Client: The target is a Tsi6 domain-containing protein from Pseudomonas: MKPTTPLEYVDKALALAIDRQNRIPGFPVYATVIDQLKYIRAVFDGTEKDKSKLHRLTIGTIAAKEFEPTDEALAVALLHVYYIAEQSANGLKIRLPGEK

The starting binder is a nanobody, numbered sequentially along its chain: QVQLQESGGGLVQAGGSLRLSCTTSGLTLSNAYLSWFRQAPGEEREFVGAISGSTGGTDYADSVKGRFTISRDNAKNTFYLQMNSLKTEDTAVYYCAALQEDPSNSFLIELYWGQGTQVTVSS

Modelled complex:
């Protein structure tokens, strides 16, 4: 796959989500997604030490329910981040999407 | 203030090449996630590709893989989109964008946009 680090996956998802929010600023789901992505980003770059919220992420459900039928690029980006974040939450060695 | 400006757009024959430039001011390229988007008439804006300012890692939409290459020149505060083997379906307004943390607060992340440049690929 194209991104080579967990942080690059998050930054791709952030760029997409912020672009969508800029085009439809009244849809509150984008703000929810962006807030979670910023938290995940801070965990991945080491500035956030409290990893407990990784167990309560909703971006995977949001990707499947809101975006998979309407915004495949954003849905895939969110699912990639969720896949990485879930491994981090469980203390696993991180595998990037497509490394299996 | 952060500013981005695209240049290099124009008319090109199918199979041809173009190189777009995005000149930036007010940001540090090595701290940014630098991306290209495009929007065809009647279509939604779509991701084309990106380069990580910190790692140099690149990412491309499936539709442009193998034909487009993103690069950067930190000394010139500029990043580029090299477009080869152009197809009529590549016709669009191309936008550069930069995602960067606010230098005073890493939780303040902003996405900055250029004004767009037209690329027209004729058969």
């Amino acid at each position: 796959m194209k991104p080579t680090t967990p942080l690059e996956y998050v930054d791709k998802a952030l760029a997409l989500a912020i672009d969508r929010q800029n085009r439809i600023p009244g849809f509150p789901v984008y703000a929810t997604v962006i807030d979670q992505l910023k938290y995940i980003r801070a965990v991945f770059d080491g500035t956030e030490k409290d990893k407990s919220k990784l167990h309560r992420l909703t971006i995977g459900t949001i990707a499947a329910k809101e975006f998979e039928p309407t915004d495949e690029a954003l849905a895939v980006a969110l699912l990639h981040v969720y896949y990485i974040a879930e491994q981090s939450a469980n203390g696993l060695k991180i595998r990037l999407p497509g490394e299996k | 203030q952060v500013q981005l400006q695209e240049s290099g757009g124009g008319l090109v024959q199918a199979g041809g090449s173009l190189r777009l430039s995005c000149t930036t001011s007010g940001l540090t390229l090595s701290n940014a996630y630098l991306s290209w988007f495009r929007q065809a008439p009647g279509e939604e804006r779509e991701f084309v590709g990106a380069i990580s300012g910190s790692t140099g890692g690149t990412d491309y939409a499936d539709s442009v893989k193998g034909r487009f290459t993103i690069s950067r020149d930190n000394a010139k505060n500029t990043f580029y989109l090299q477009m080869n083997s152009l197809k009529t379906e590549d016709t669009a307004v191309y936008y550069c964008a930069a995602l960067q943390e606010d230098p005073s607060n890493s939780f303040l992340i902003e996405l900055y946009w250029g004004q767009g440049t037209q690329v027209t690929v004729s058969s």

Consultant: Every structure and outcome here is a computed prediction, not an experimental measurement.

Client: Should glutamine in place of the binder's Glu101, in CDR3, make it bind worse than the starting design?

Consultant: No, it is predicted to bind far better. Glu101 forms a salt bridge with the target's Arg41 but also sits near the target's negative Asp45. Glutamine is similar in size but neutral, and only grazes both. The inference is that relieving the repulsion is worth more than the salt bridge. This candidate becomes the current lead.

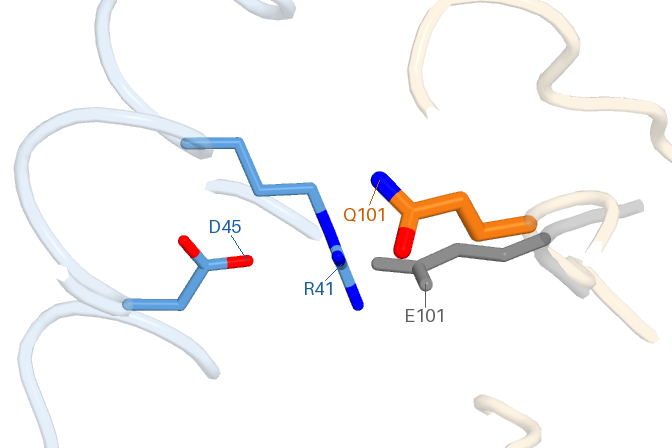
Glutamine in place of Glu101 beside target Arg41 and Asp45, with the old side chain gray, the new one orange and target residues blue. In every panel, a dashed line is a polar contact in that particular model; the text goes by what most predictions agree on, which may be fewer bonds.

Client: Is it true that glycine in place of Ser52, in CDR2, leaves binding unaffected?

Consultant: No, predicted binding drops. The serine rests against the target's Glu8, which glycine hardly reaches. Losing that small contact, and perhaps loosening the loop, could explain the decline. Ser52 stays.

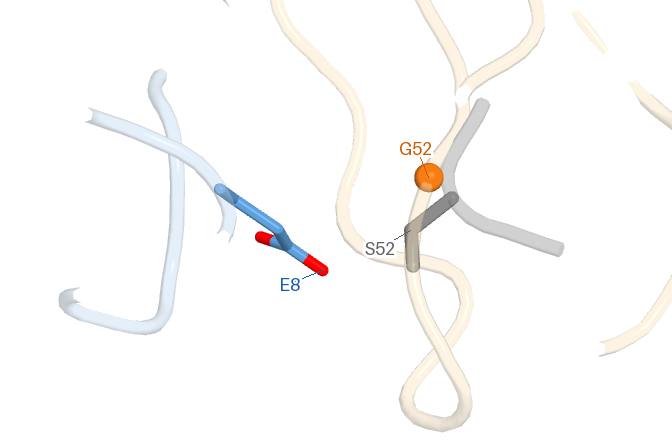
Glycine in place of Ser52, with target Glu8.

Client: Should I expect tyrosine in place of Gly57, also in CDR2, to boost binding?

Consultant: No, expect a large decline. Gly57 only brushes the target's Thr4 and Glu8. Tyrosine hydrogen-bonds to the backbone of target Met1 and lies against Met1, Lys2, Pro3 and Glu8, and some contacts appear elsewhere. However, binder Asp59 loses its packing against Lys2 and Pro3, and binder Tyr60 loses Met1. The ring may displace useful neighbors, or the loop may need glycine's flexibility. Added contacts do not ensure a better design, and Gly57 stays.

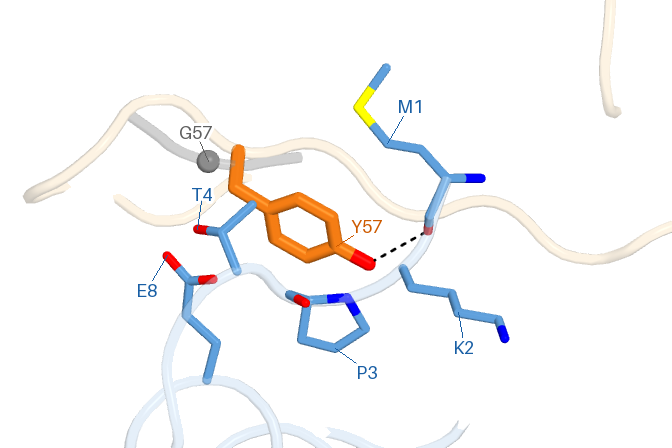
Tyrosine in place of Gly57, with target Met1, Lys2, Pro3, Thr4 and Glu8.

Client: Would glutamate in place of Asp59, in CDR2, bind worse than the current lead?

Consultant: Yes, far worse by prediction. Asp59 makes a salt bridge with the target's Lys12 and sits against its Lys2 and Pro3. Glutamate keeps the charge but is one carbon longer, and the candidate has no reliable pose from which to read contacts. Reach may matter as much as charge here, so the lead keeps aspartate.

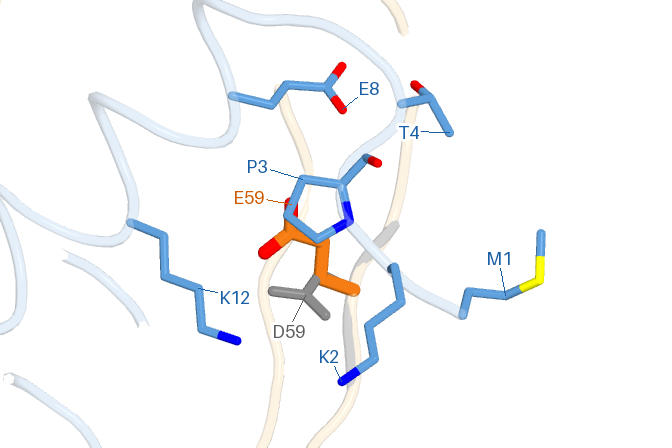
Glutamate in place of Asp59, laid onto the earlier design's pose, with target Met1, Lys2, Pro3, Thr4, Glu8 and Lys12.

Client: Does isoleucine in place of Leu111, in CDR3, leave binding as it is?

Consultant: No, predicted binding falls sharply. Leu111 lies against Ala15, Ile18 and Asp19 on a target helix. Isoleucine is similarly hydrophobic but branches closer to the backbone, and with it the binder's placement becomes uncertain. This patch probably calls for leucine's particular shape, and Leu111 stays.

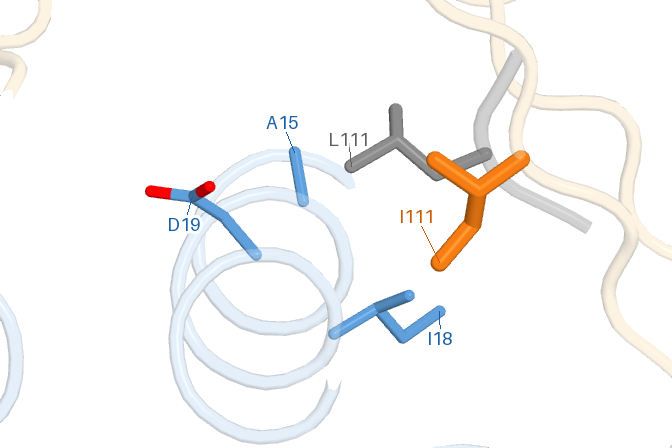
Isoleucine in place of Leu111, laid onto the earlier design's pose, with target Ala15, Ile18 and Asp19.

Client: Should glutamine in place of Thr58, in CDR2, together with arginine in place of Leu111, boost binding?

Consultant: No, a large decline is predicted. The binder docks differently. Thr58 skims the target's Met1 and Lys2, whereas glutamine finds no lasting contact. Arginine gives up leucine's helix patch and merely brushes target Glu66. A long, charged side chain plausibly fits that patch poorly, but the two effects cannot be separated. Neither substitution is kept.

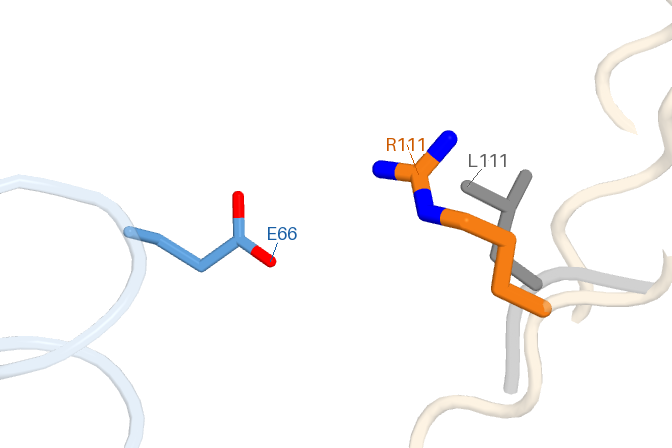
Arginine in place of Leu111 near target Glu66, with the old binder laid onto the new pose.

Client: Would tryptophan in place of Tyr33, in CDR1, weaken binding?

Consultant: Yes, it should bind far worse. Tyr33 covers the target's Asp11, Lys12 and Ala15. With tryptophan the binder takes another pose, in which the ring meets target Ile24, Gly26, Phe27 and Pro28. The double ring is probably too bulky for the original site. Tyrosine stays.

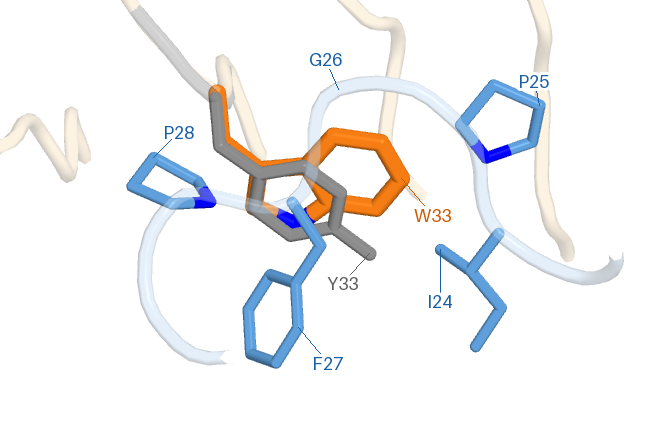
Tryptophan in place of Tyr33, with the old binder laid onto the new pose and target Ile24, Pro25, Gly26, Phe27 and Pro28 drawn.

Client: Is binding unaffected by valine in place of Gln100 plus arginine in place of Ser104, both in CDR3?

Consultant: No, predicted binding rises. Neither position has a stable contact with the target before or after, and binder Asp59 even loses its contact with target Lys2, so the contacts do not explain the gain. Loop shape or overall charge might contribute, but neither substitution can be credited alone. Both join the current lead.

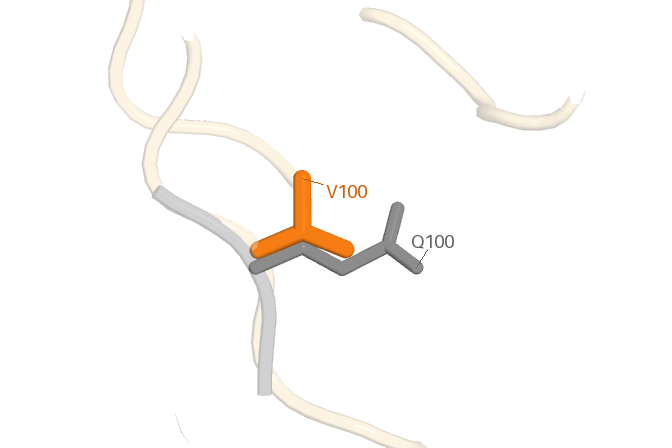
Valine in place of Gln100, with no target residue near enough to draw.

Client: Should I expect a boost from glycine in place of Ile109, in CDR3?

Consultant: No, expect a steep decline. Ile109 leans on the target's Lys38, whose long carbon chain can suit a hydrophobic partner. Glycine scarcely touches Lys38 or target Ile18. It likely leaves a gap and makes the loop floppier, so Ile109 stays.

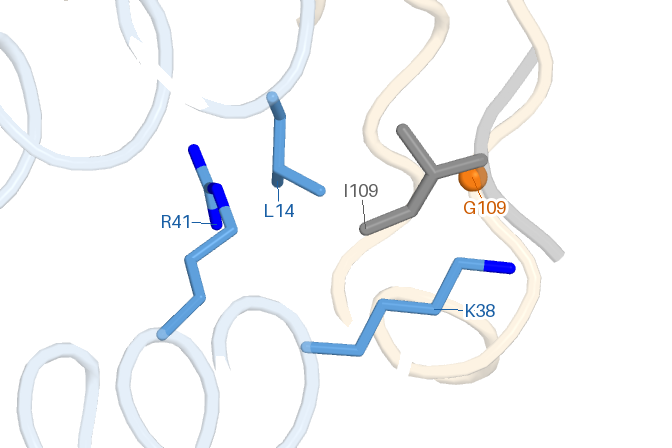
Glycine in place of Ile109, with target Leu14, Lys38 and Arg41.

Client: Should isoleucine in place of Leu29, in CDR1, bind worse than the current lead?

Consultant: No, the prediction is about the same. Neither side chain holds a contact with the target, although binder Asp59 regains target Lys2. The swap that is so costly at Leu111 seems harmless away from the interface. With no clear gain, the lead keeps Leu29.

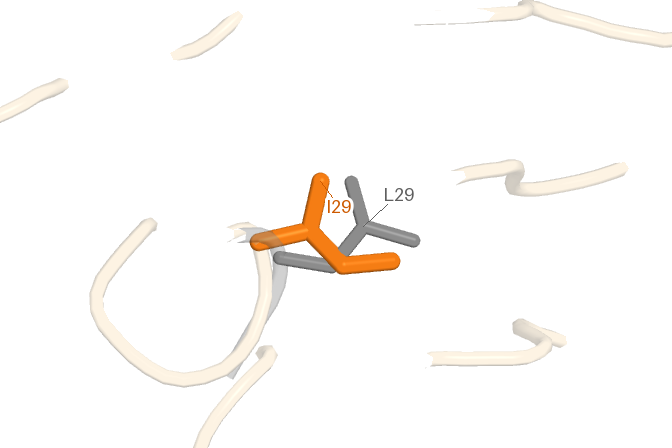
Isoleucine in place of Leu29, with no target residue close enough to show.

Client: Is it true that phenylalanine in place of Tyr33 makes no difference to binding?

Consultant: Yes, predicted binding is essentially unaffected. Phenylalanine lacks the hydroxyl and loses contact with the target's Ala15, but still rests on Asp11 and Lys12. Taken with tryptophan, this suggests that a single aromatic ring is what fits and the hydroxyl adds little. The lead retains tyrosine.

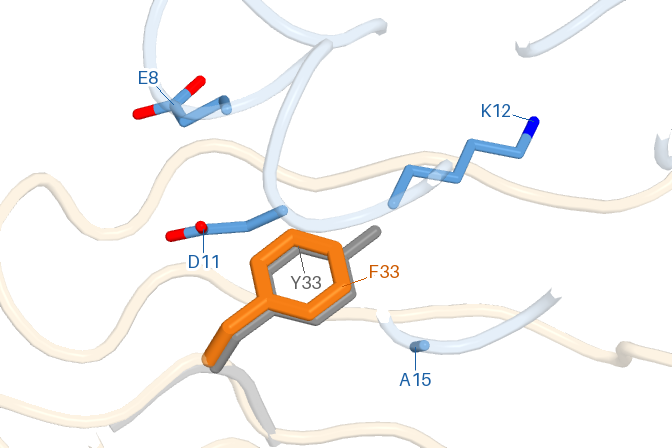
Phenylalanine in place of Tyr33, with target Glu8, Asp11, Lys12 and Ala15.

Client: Would leucine in place of Thr55, in CDR2, along with glutamate in place of Gln101, boost binding?

Consultant: No, expect a large drop. Leucine cannot make threonine's hydrogen bond to the target's Glu8, and binder Ser52 loses Glu8 too, though binder Asp59 picks up target Lys2. In the current lead, Gln101 hydrogen-bonds to target Arg41. Glutamate restores the salt bridge there, but also the like charge beside target Asp45. That fits the earlier preference for glutamine, though both substitutions may contribute. Neither is kept.

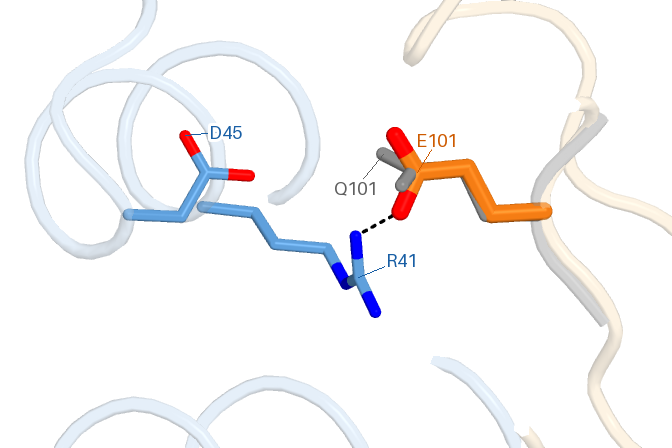
Glutamate in place of Gln101, with target Arg41 and Asp45.

Client: Would phenylalanine in place of Leu99 and proline in place of Ile109, both in CDR3, bind worse?

Consultant: Yes, the pair is predicted to be far worse. Leu99 nestles against the target's Asp11 and Leu14, and Ile109 against its Lys38. The candidate has no dependable pose. The ring could crowd the helix and proline could distort the loop, but this pair cannot tell us which matters. The lead is unchanged.

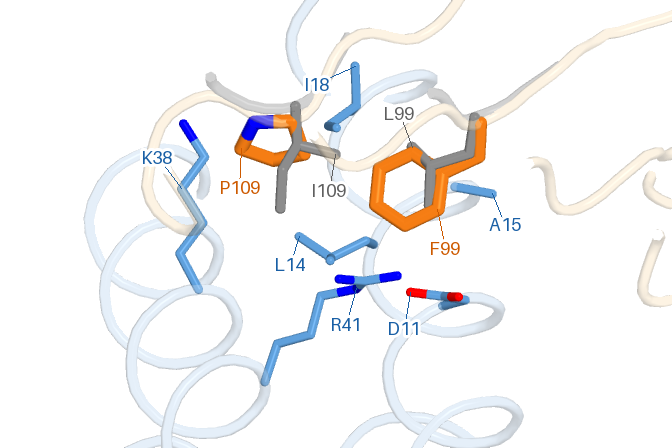
Phenylalanine in place of Leu99 and proline in place of Ile109, laid onto the earlier design's pose, with target Asp11, Leu14, Ala15, Ile18, Lys38 and Arg41.

Client: Does phenylalanine in place of Tyr33, combined with asparagine in place of Thr55, leave binding unaffected?

Consultant: No, predicted binding drops a long way. Phenylalanine again keeps the target's Asp11 and Lys12 while losing Ala15, and asparagine hydrogen-bonds to target Glu8 as threonine does, so the contacts do not account for the fall. Since phenylalanine alone is neutral, the cost probably comes from asparagine or from the combination. Neither is adopted.

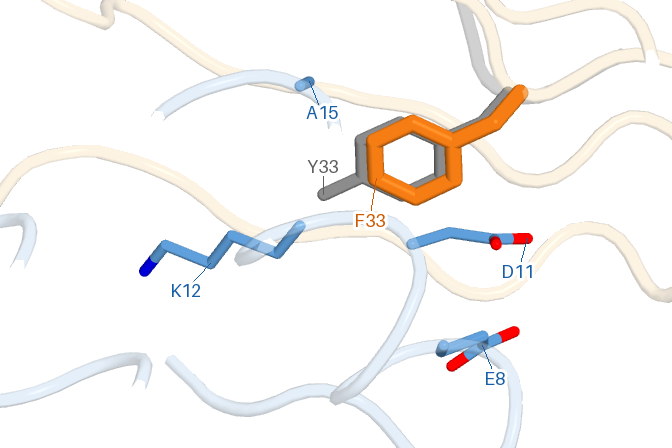
Phenylalanine in place of Tyr33 in the paired candidate, with target Glu8, Asp11, Lys12 and Ala15.

Client: Should I expect isoleucine in place of Glu110, in CDR3, to boost binding?

Consultant: Yes, a boost is predicted. Neither residue makes a persistent contact with the target, so any explanation is indirect. The position lies between the binder's Ile109 and Leu111, and isoleucine might steady that stretch. Removing a negative charge might also help near a helix carrying the target's Asp11 and Asp19. The substitution enters the current lead.

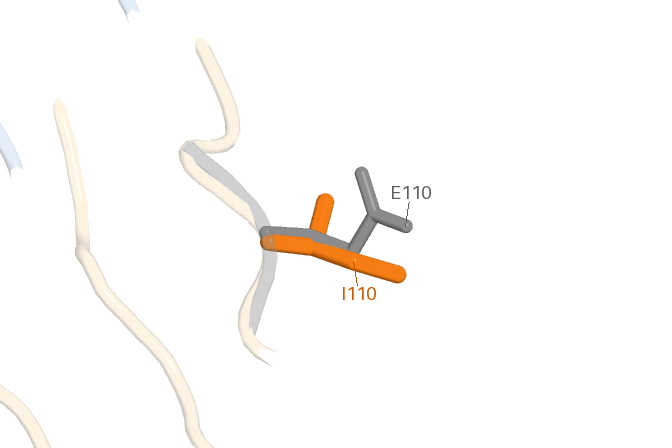
Isoleucine in place of Glu110, with no target residue within drawing range.

Client: Should phenylalanine in place of Leu99, on its own, bind worse than the current lead?

Consultant: Yes, far worse in the prediction. Leucine's fit against the target's Asp11 and Leu14 gives way to a complex with no trustworthy pose, suggesting too little room for a rigid ring. This substitution could by itself explain the earlier pair's decline, leaving the effect of proline at binder position 109 unknown. Leu99 stays.

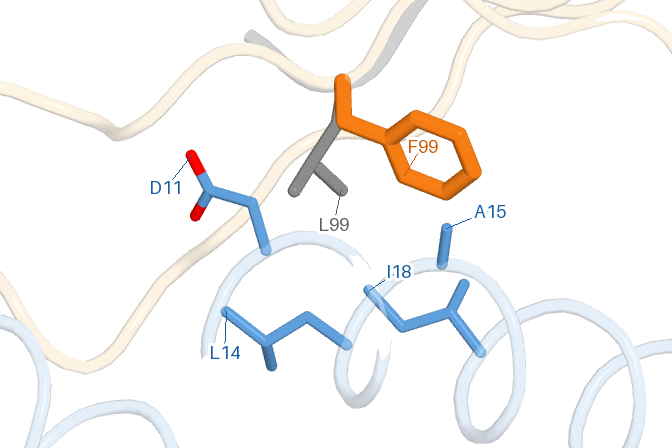
Phenylalanine in place of Leu99, laid onto the earlier design's pose, with target Asp11, Leu14, Ala15 and Ile18.

Client: Is it true that leucine in place of Thr55, on its own, leaves binding unaffected?

Consultant: No, predicted binding drops. Leucine loses the hydrogen bond to the target's Glu8 and only grazes that residue and target Thr5. Binder Ser52 gains a hydrogen bond to Glu8, apparently without making up the loss. Since the asparagine candidate keeps the bond and still declines, threonine's compact shape may matter as well as its hydroxyl. Thr55 stays.

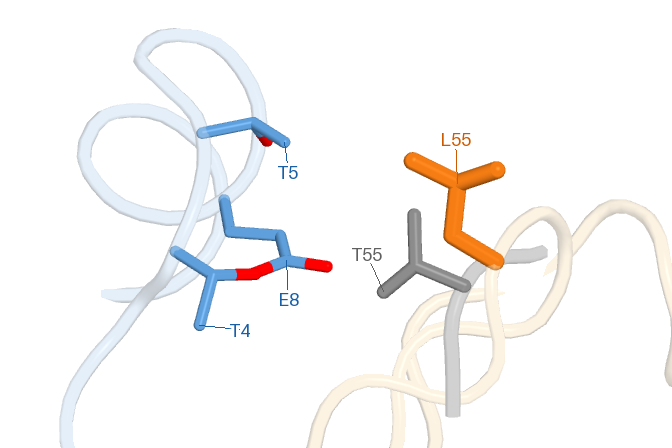
Leucine in place of Thr55, with target Thr4, Thr5 and Glu8.

Client: Which design comes out best overall?

Consultant: The current lead, with valine in place of Gln100, glutamine in place of Glu101, arginine in place of Ser104 and isoleucine in place of Glu110. It is predicted to bind far better than the starting design, and its interface is modelled with confidence.

Its sequence is: QVQLQESGGGLVQAGGSLRLSCTTSGLTLSNAYLSWFRQAPGEEREFVGAISGSTGGTDYADSVKGRFTISRDNAKNTFYLQMNSLKTEDTAVYYCAALVQDPRNSFLIILYWGQGTQVTVSS

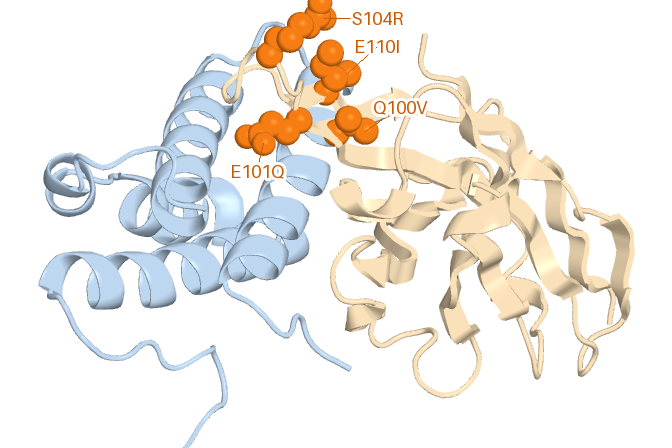
The whole final complex, with the target pale blue, the binder pale orange and the side chains that differ from the start as orange spheres.

Client: What does this target want from a binder?

Consultant: The predictions favor a close fit along the target helix running from Glu8 to Arg23. On the binder, that means a single aromatic ring at 33, leucines at 99 and 111, and a hydrophobic side chain such as isoleucine at 109, which reaches target Leu14 and Lys38. In CDR2, they favor Ser52 and Thr55 beside target Glu8, glycine at 57, and the short Asp59 paired with target Lys12.

At binder position 101, neutral glutamine is preferred, offering target Arg41 a hydrogen bond without repelling Asp45. Valine at 100 with arginine at 104, and isoleucine at 110, are also favored, though they make no steady target contact.

Other binder residues support the modelled interface but are untested. Phe37 and Phe47 meet target Leu16, Glu44 pairs with target Arg23, Arg45 and Trp113 meet target Asp19, and Phe107 meets target Lys38 and Ala42.

The predictions argue against bulkier side chains at binder positions 33, 57 and 99, glycine at 52 or 109, leucine at 55, and a negative charge at 101. At 59 and 111, even a close chemical relative is predicted to cost a great deal.